The starting design, a 72-residue minibinder, lay with its second and third helices across a helical face of its target, 4-carboxymuconolactone decarboxylase from Propionibacteriaceae. All structures and outcomes described here were computed, and none was confirmed by experiment.

Target sequence: MTNRINIHKTNKLGIAAVLGMEAYNRRGMDAGLKELVVLRASLLNDCRYCIAMHRRDATKRGETAERLDAVADWPQHRELFTPAEQVALEFTDAVTRIHGEESVPDELYDRVQAAFGEAGTGHLLLTIATINVWNRLAISTRMDPATLEP

Starting design: RKLSKEEFRKKLEELAELAREEHPNDEDFVEGVQVAVNFADANYDFIAEAEEDFLEAYLEVIEERIEKGRLF

Computed backbone of the complex, before any changes:
Amino acid sequence: MTNRINIHKTNKLGIAAVLGMEAYNRRGMDAGLKELVVLRASLLNDCRYCIAMHRRDATKRGETAERLDAVADWPQHRELFTPAEQVALEFTDAVTRIHGEESVPDELYDRVQAAFGEAGTGHLLLTIATINVWNRLAISTRMDPATLEP
Amino acid sequence: RKLSKEEFRKKLEELAELAREEHPNDEDFVEGVQVAVNFADANYDFIAEAEEDFLEAYLEVIEERIEKGRLF
Repeated sequence: MTNRINIHKTNKLGIAAVLGMEAYNRRGMDAGLKELVVLRASLLNDCRYCIAMHRRDATKRGETAERLDAVADWPQHRELFTPAEQVALEFTDAVTRIHGEESVPDELYDRVQAAFGEAGTGHLLLTIATINVWNRLAISTRMDPATLEP
Repeated sequence: RKLSKEEFRKKLEELAELAREEHPNDEDFVEGVQVAVNFADANYDFIAEAEEDFLEAYLEVIEERIEKGRLF
């Protein structure tokens, strides 16, 4: 059994910097949309800790179980999401799976900017990037969903 | 109106104290909150200059994490 670091203990200043990114993202993005985006990225990375946490947060904020369950295969449940939400989820998929300069095609990027504007595209992109940071930290250090609460 | 540097610092100090009151036996968490508060305070000029709501959002995120007892 391999012991892994508790990065919240070993690297407090780095964690504080990521919280600063979250604070910035909070003001620039609709909270309901953010919940869908962070859950989708967490599902794509199979971050069990992050999935459990974001489902709880979204439910507490009033999101329905039906919509949350549908995020995992959202292209087969498009009717449950607004056009803007669909574009954001598609962007989340592309940015989370990024592996080359063609990973976010011009056609997709243009639709994102049309839906959210220049500043909104930036906030959405930063939100996706930030959750991917958390996913990597949680997975790499094997954060346990059981620690989230009773 | 935008929180002044002194008002922001005072609210951050209140959050650090709240963490100590709510989680007195979790030294690592309390220290983590103190580091986050110090980081926000040190960057007041950038936070305040960027947008008017960013100062409040920063306080809100820290308070939320104190309520949860975890920084993520």

On the binder's second helix, Asp28 paired with target Lys9 and Lys12, while Val35 and Phe39 covered a patch around target Leu13. On the third, Phe54, Tyr58 and Val61 surrounded target Ala23, flanked by salt bridges. The binder's tail, Arg70 to Phe72, reached target Ile15, Met53 and Trp134. Each variant was made from the running best, initially this design, and its swaps were carried forward only if predicted binding improved.

In the p.Phe39Met and p.Phe54Glu variant, the binder's predicted hold on the target was far weaker. Phe39 had rested on target Leu13, Ala16 and Ala17, and Phe54 on target Ala23, Tyr24 and Arg27. The variant could not be placed reliably. Removing both rings, and putting a charge on a partly nonpolar surface, may have undermined both helices at once.

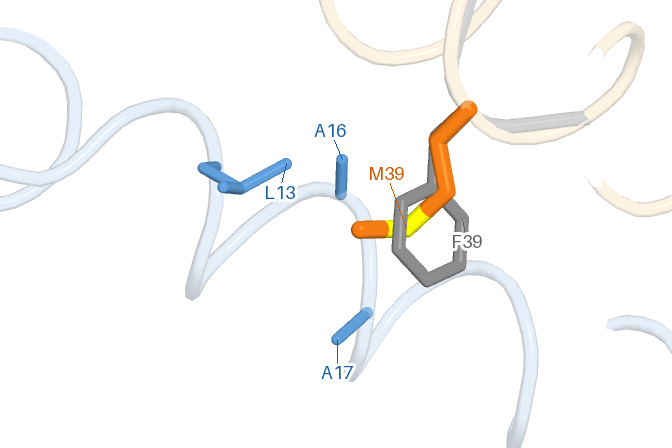
The p.Phe39Met swap, laid onto the earlier pose, with the old side chain gray, the new one orange and target Leu13, Ala16 and Ala17 blue. The close-ups each come from a single predicted structure, whose polar contacts are dashed; the text counts only contacts that most of the models share.

Where p.Gly32Asp and p.Ala36Ser were made, predicted affinity fell steeply. Gly32 had only grazed target Lys12, and Ala36 target Ala16 and Leu19. Aspartate might have paired with that lysine, but no dependable binding mode emerged, and such faint original contacts did not explain the loss.

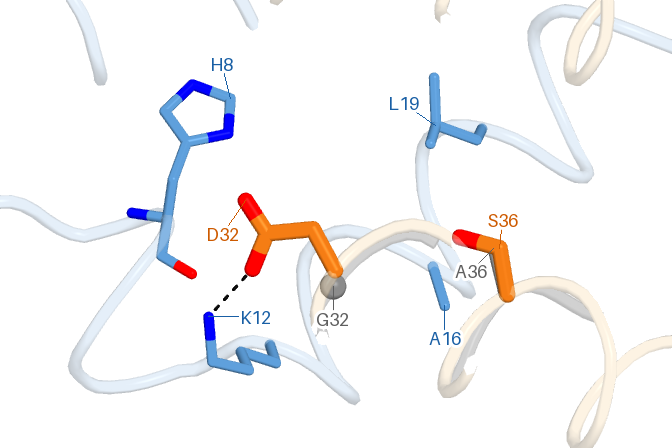
The p.Gly32Asp and p.Ala36Ser swaps beside target His8, Lys12, Ala16 and Leu19.

For p.Asp53Ser and p.Leu71Asn, the direction of predicted binding was sharply downward. Asp53 had scarcely met target Arg27, whereas Leu71 had lain against target Ile15 and Leu19. The variant's placement was uncertain. A polar amide would suit those aliphatic residues poorly, although losing an acid near the arginine may also have mattered.

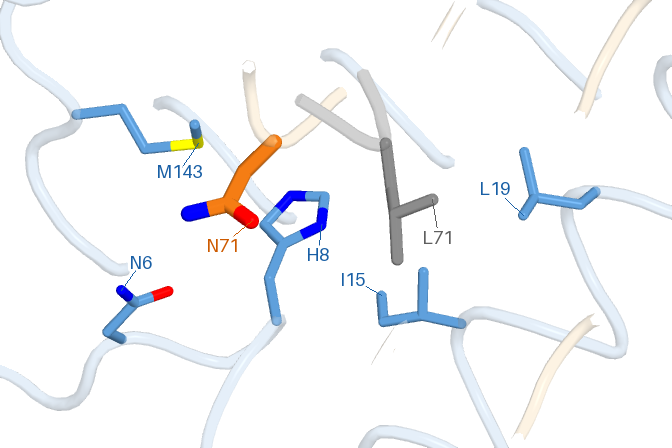
The p.Leu71Asn swap among target His8, Ile15, Leu19 and Met143.

Relative to the running best, the p.Gly32Asn and p.Ala57Ser variant was predicted to bind better. Both positions had been only marginally in contact. Asn32 now hydrogen-bonded to target Lys12, while Ser57 bonded to the backbone of target Ala23 and leaned on Arg27. Binder Glu60 gained a salt bridge to target Arg26, and target Leu19 exchanged contact with binder Leu71 for Val61. Small polar groups apparently turned near misses into useful bonds, and both swaps were carried forward.

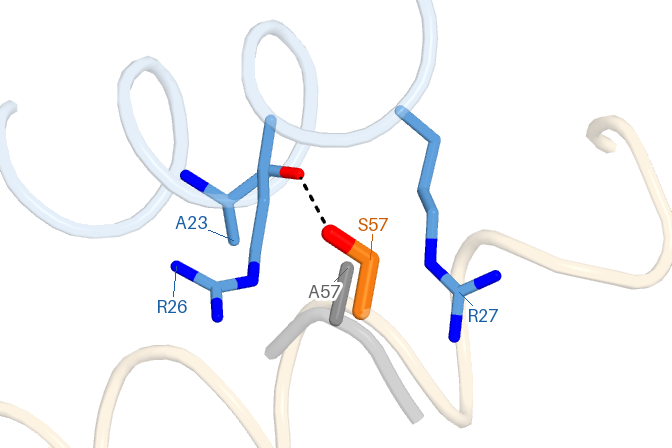
The p.Ala57Ser swap beside target Ala23, Arg26 and Arg27.

With p.Asn32Gly and p.Tyr58Met in place, the binder underperformed the running best in the prediction. The first swap removed the amide that had bonded to target Lys12, and the second the ring that had covered target Gly20 and Ala23. No trustworthy pose remained, and either loss could have been responsible.

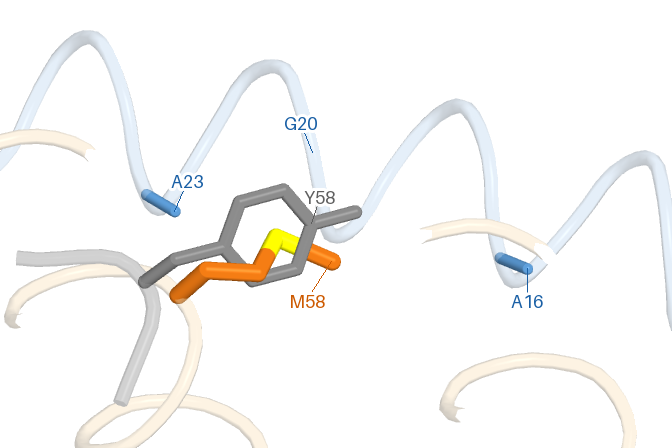
The p.Tyr58Met swap facing target Ala16, Gly20 and Ala23.

Given p.Phe54Asp and p.Tyr58Gln, the variant was expected to fall far short of the running best in binding the target. The two rings had together covered target Gly20, Ala23 and Tyr24, and without them the binder had no well-defined position. Polar replacements probably gained too little on this surface to repay the cost of shedding water.

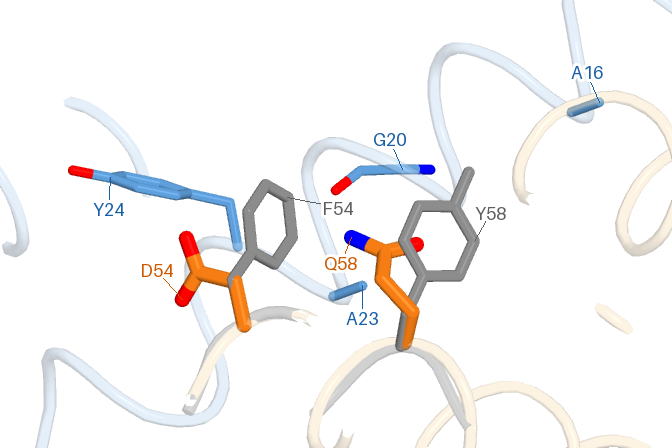
The p.Phe54Asp and p.Tyr58Gln swaps, laid onto the earlier pose, with target Gly20, Ala23 and Tyr24.

In the p.Arg65Tyr and p.Lys68His variant, the modelled hold on the target was much weaker. Arg65 had touched target Leu19 and paired with Glu22, despite the target's like-charged Lys34 nearby, while Lys68 had paired with target Asp57. The new contacts could not be established, but two largely neutral rings would be unlikely to replace those salt bridges.

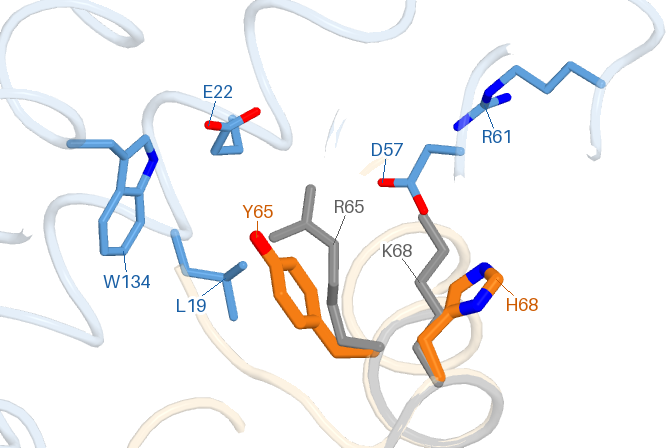
The p.Arg65Tyr and p.Lys68His swaps, laid onto the earlier pose, with target Leu19, Glu22 and Asp57.

Where p.Ala36Arg and p.Tyr58Phe were made, computed affinity dropped heavily. Ala36 had sat just within reach of target Ala16 and Leu19, and Tyr58 over target Gly20 and Ala23. The complex was no longer modelled with confidence. Since phenylalanine preserved the ring, a long, charged arginine facing nonpolar residues seemed the likelier cause.

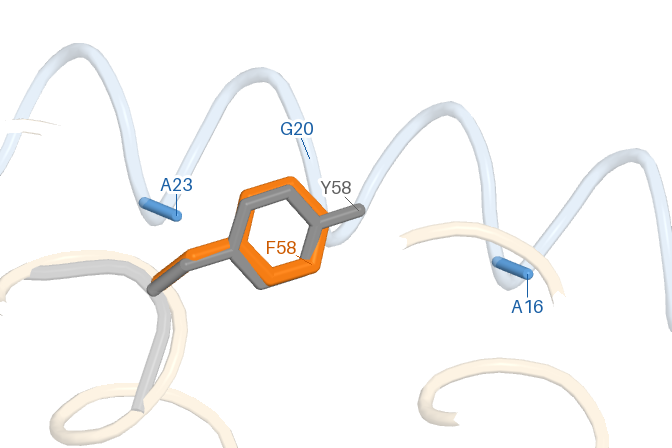
The p.Tyr58Phe swap, laid onto the earlier pose, with target Ala16, Gly20 and Ala23.

For p.Tyr58Phe and p.Lys68Asn, predicted binding moved downward. Phe58 kept the contacts with target Gly20 and Ala23, but Asn68 gave up the salt bridge to target Asp57 and merely brushed Lys60 and Glu149. Binder Glu51 gained packing against target Arg27, while binder Glu60 lost its packing against target Arg26. The missing charge pair was a plausible cause, though the tyrosine hydroxyl may have contributed. That a pose survived with Phe58 also cast further suspicion on Arg36 in the preceding variant.

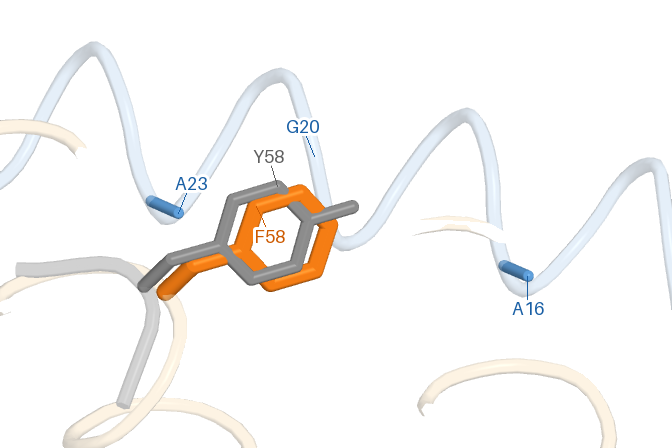
The p.Tyr58Phe swap facing target Ala16, Gly20 and Ala23.

Relative to the running best, p.Tyr58Asn with p.Ile62Val was predicted to bind far worse. Tyr58 had covered target Gly20 and Ala23, while Ile62 had only skimmed target Leu19. No convincing arrangement was found. Glycine and alanine leave a shallow hollow on a helix, which a ring could presumably fill better than a short amide.

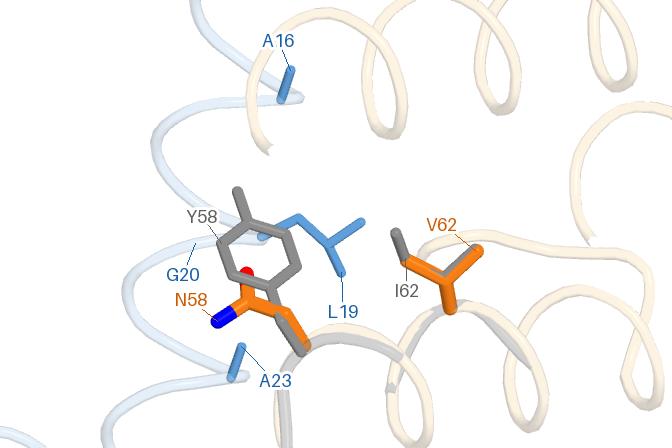
The p.Tyr58Asn and p.Ile62Val swaps, laid onto the earlier pose, with target Leu19, Gly20 and Ala23.

With p.Phe46Leu and p.Phe72Gln in place, the binder was predicted to outperform the running best. Binder position 46 made no consistent target contact before or after. Phe72 had made a backbone hydrogen bond to target Tyr49 and nestled among Tyr49, Cys50, Met53, Ile131 and Trp134, of which Gln72 kept only Met53 and Trp134. The contacts therefore did not explain the gain. Both swaps were carried forward.

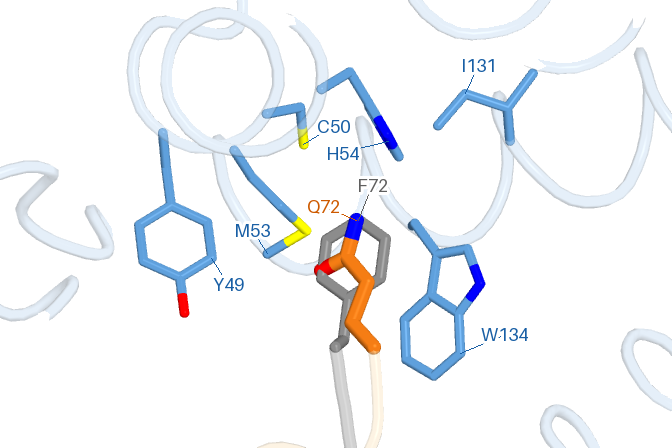
The p.Phe72Gln swap among target Tyr49, Cys50, Met53, Ile131 and Trp134.

Given p.Asp28Glu and p.Gln72Leu, the variant was expected to bind far less well than the running best. Asp28 had touched target Lys9 and paired with Lys12, and Gln72 had rested on target Met53 and Trp134. Although one swap preserved charge and the other offered a nonpolar group to nonpolar neighbours, the binder could not be positioned reliably, for reasons the earlier contacts left unclear.

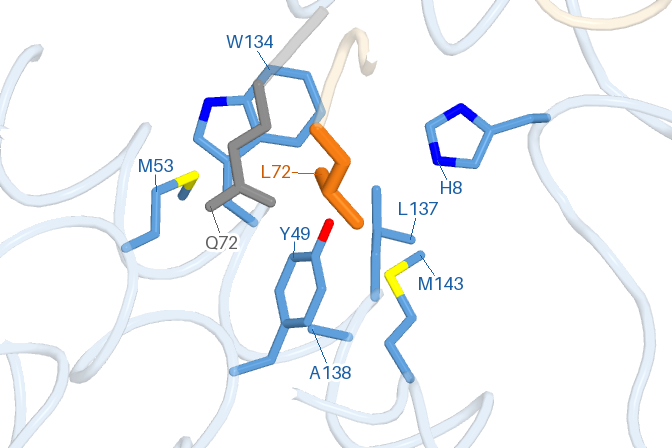
The p.Gln72Leu swap among target Tyr49, Met53, Trp134 and Leu137.

In the p.Ala36Trp and p.Phe39Lys variant, the predicted hold was far weaker. Trp36 made fuller contact with target Leu19 than alanine had, but Lys39 abandoned target Leu13, Ala16 and Ala17. Binder Val61 and Arg65 both lost target Leu19, and binder Leu71 shifted from target Ile15 to His8 and Leu19. Lysine probably suited the nonpolar patch poorly, while tryptophan may have crowded its neighbours.

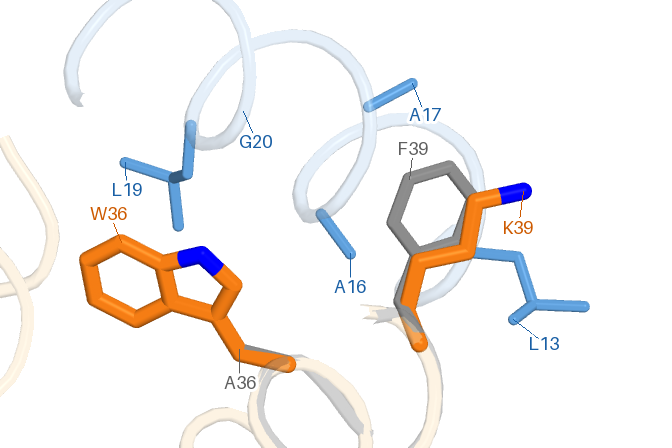
The p.Phe39Lys and p.Ala36Trp swaps against target Leu13, Ala16, Ala17 and Leu19.

Where p.Glu51Asp and p.Phe54Val were made, predicted affinity climbed. Glu51 had hardly reached target Tyr24, whereas Asp51 formed a salt bridge with target Arg27. Binder position 54 exchanged contact with target Ala23 for Arg27 while keeping Tyr24. The shorter side chains may have accommodated the arginine better together, though neither could be credited alone. Both entered the running best.

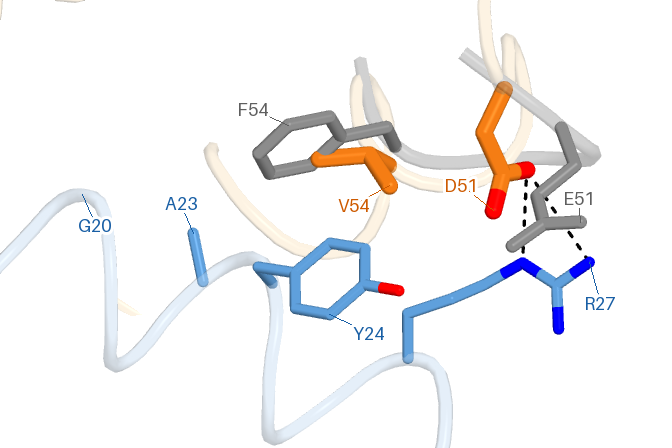
The p.Phe54Val and p.Glu51Asp swaps beside target Ala23, Tyr24 and Arg27.

For p.Asp28Ser and p.Val61Leu, predicted binding stayed about level. Ser28 still touched target Lys9 but lost the salt bridge to Lys12, which gained a hydrogen bond from binder Asn32. Leu61 kept target Leu19 and Glu22 and traded Arg26 for Ala23, while binder Arg65 lost target Leu19. Gains and losses may have cancelled, and the running best was unchanged.

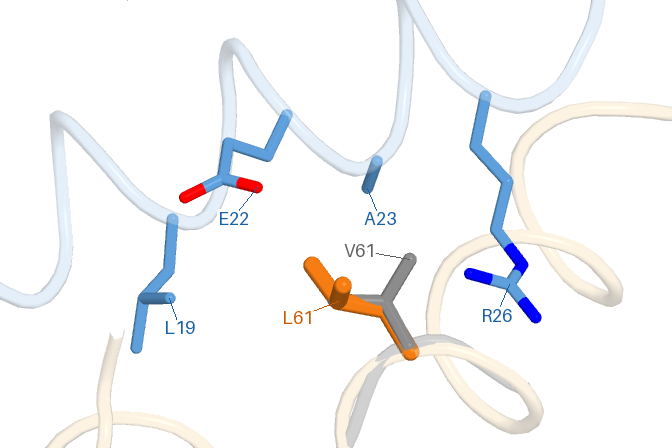
The p.Val61Leu swap among target Leu19, Glu22, Ala23 and Arg26.

Relative to the running best, p.Val54Phe with p.Arg70Trp was computed to bind far worse. Phe54 added target Ala23 to the valine's contacts. Trp70 kept target Met53 and reached His8 and Tyr49, but forfeited the arginine's salt bridge to target Asp57. Binder Lys68 came close to the like-charged target Arg56, and binder Asp28 lost its pairing with target Lys12. Extra packing apparently failed to offset poorer charge matching.

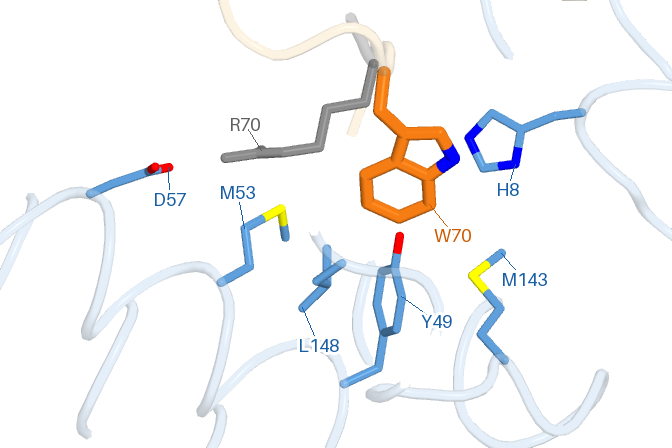
The p.Arg70Trp swap among target His8, Tyr49, Met53 and Asp57.

With p.Asn32Asp and p.Val54Tyr in place, the modelled binder underperformed the running best by a wide margin. Asn32 had bonded to the backbone of target His8 and touched Lys12, whereas Asp32 formed a salt bridge with that lysine. Tyr54 bonded to the backbone of target Gly20 and covered Ala23 and Tyr24, but left Arg27. Binder Asp53 also lost its salt bridge to that arginine, and binder Ser57 its packing on target Arg26 and Arg27. These losses may have outweighed the new bonds.

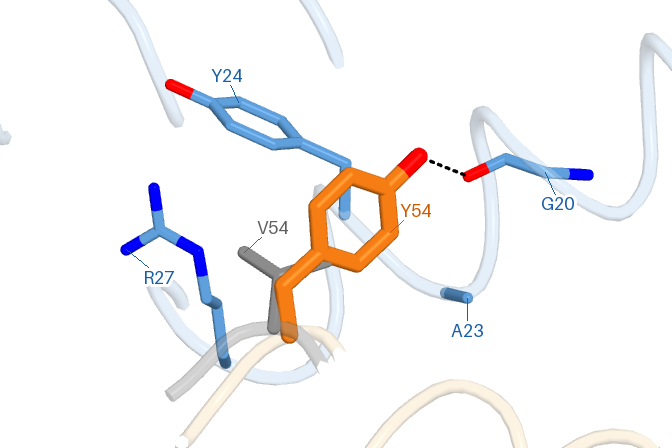
The p.Val54Tyr swap beside target Gly20, Ala23, Tyr24 and Arg27.

Given p.Leu71Ile and p.Gln72Phe, the variant was expected to fall short of the running best. Binder position 71 moved from target Ile15 to Leu19. Phe72 left target Met53, kept Trp134 and reached His8, Tyr49, Leu137, Ala138 and Met143. Meanwhile, binder Glu60 lost its salt bridge to target Arg26, and binder Val61 its contact with target Leu19. The rearranged tail may have gained its contacts at the third helix's expense.

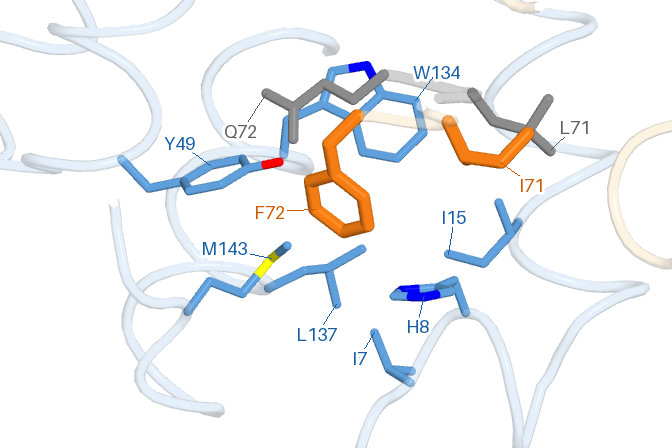
The p.Gln72Phe and p.Leu71Ile swaps among target His8, Ile15, Tyr49 and Trp134.

In the p.Glu64Leu and p.Arg70Gln variant, the computed hold on the target was much weaker. Leu64 only grazed target Arg26, with which glutamate had paired. Gln70 hydrogen-bonded to target Tyr49 instead of touching Met53 and pairing with Asp57, and binder Lys68 again approached target Arg56. The lost salt bridges probably counted for more than the new hydrogen bond.

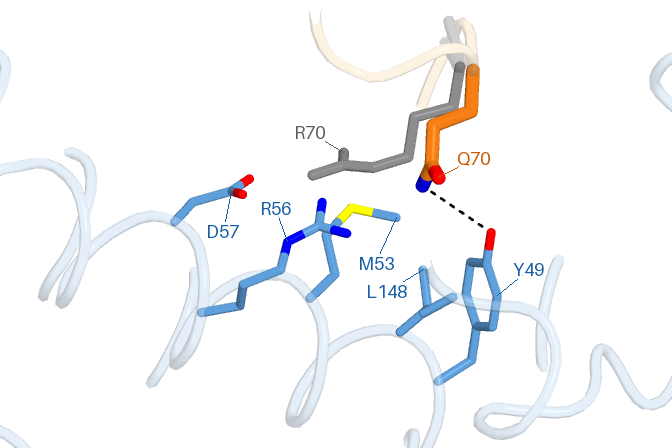
The p.Arg70Gln swap among target Tyr49, Met53, Arg56 and Asp57.

The best design overall carried p.Gly32Asn, p.Phe46Leu, p.Glu51Asp, p.Phe54Val, p.Ala57Ser and p.Phe72Gln. Its interface was modelled with confidence, and it was predicted to bind far better than the starting design.

Final design: RKLSKEEFRKKLEELAELAREEHPNDEDFVENVQVAVNFADANYDLIAEADEDVLESYLEVIEERIEKGRLQ

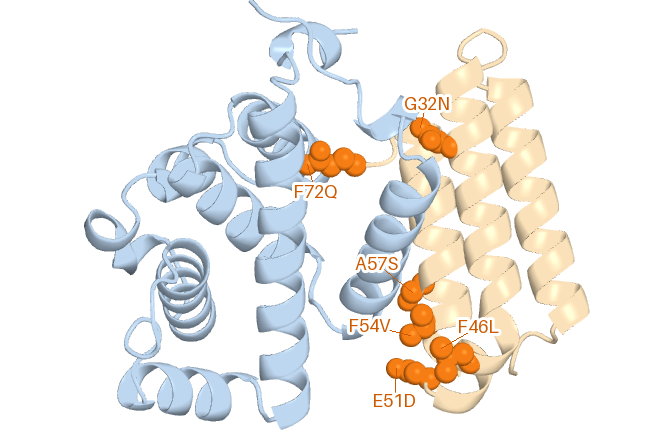
The final complex, with the target pale blue, the binder pale orange and side chains that differ from the start as orange spheres.

Because swaps came in pairs, preferences at single positions remained inferences. The predictions favored nonpolar cover along the target helix from Leu13 to Tyr24, supplied by binder Val35, rings at 39 and 58, and valine or leucine at 61, with binder Leu71 against target Ile15. Beside this strip they favored small binder residues: Ala36, and the polar Asn32 and Ser57. In the tail they preferred Gln72, introduced with Leu46, although phenylalanine there touched more of the target.

Around the edges, the predictions favored complementary charge. Binder Asp51 and Asp53, with a compact Val54, engaged target Arg27, and binder Glu60 and Glu64 engaged target Arg26. Binder Arg65 met target Glu22, and binder Lys68 and Arg70 met target Asp57, whereas the acid at binder position 28 appeared more dispensable. The changes to avoid were charged or small polar groups over the nonpolar strip, bulk at binder position 36, and added packing or hydrogen bonds that cost the salt bridges to target Arg26, Arg27 or Asp57.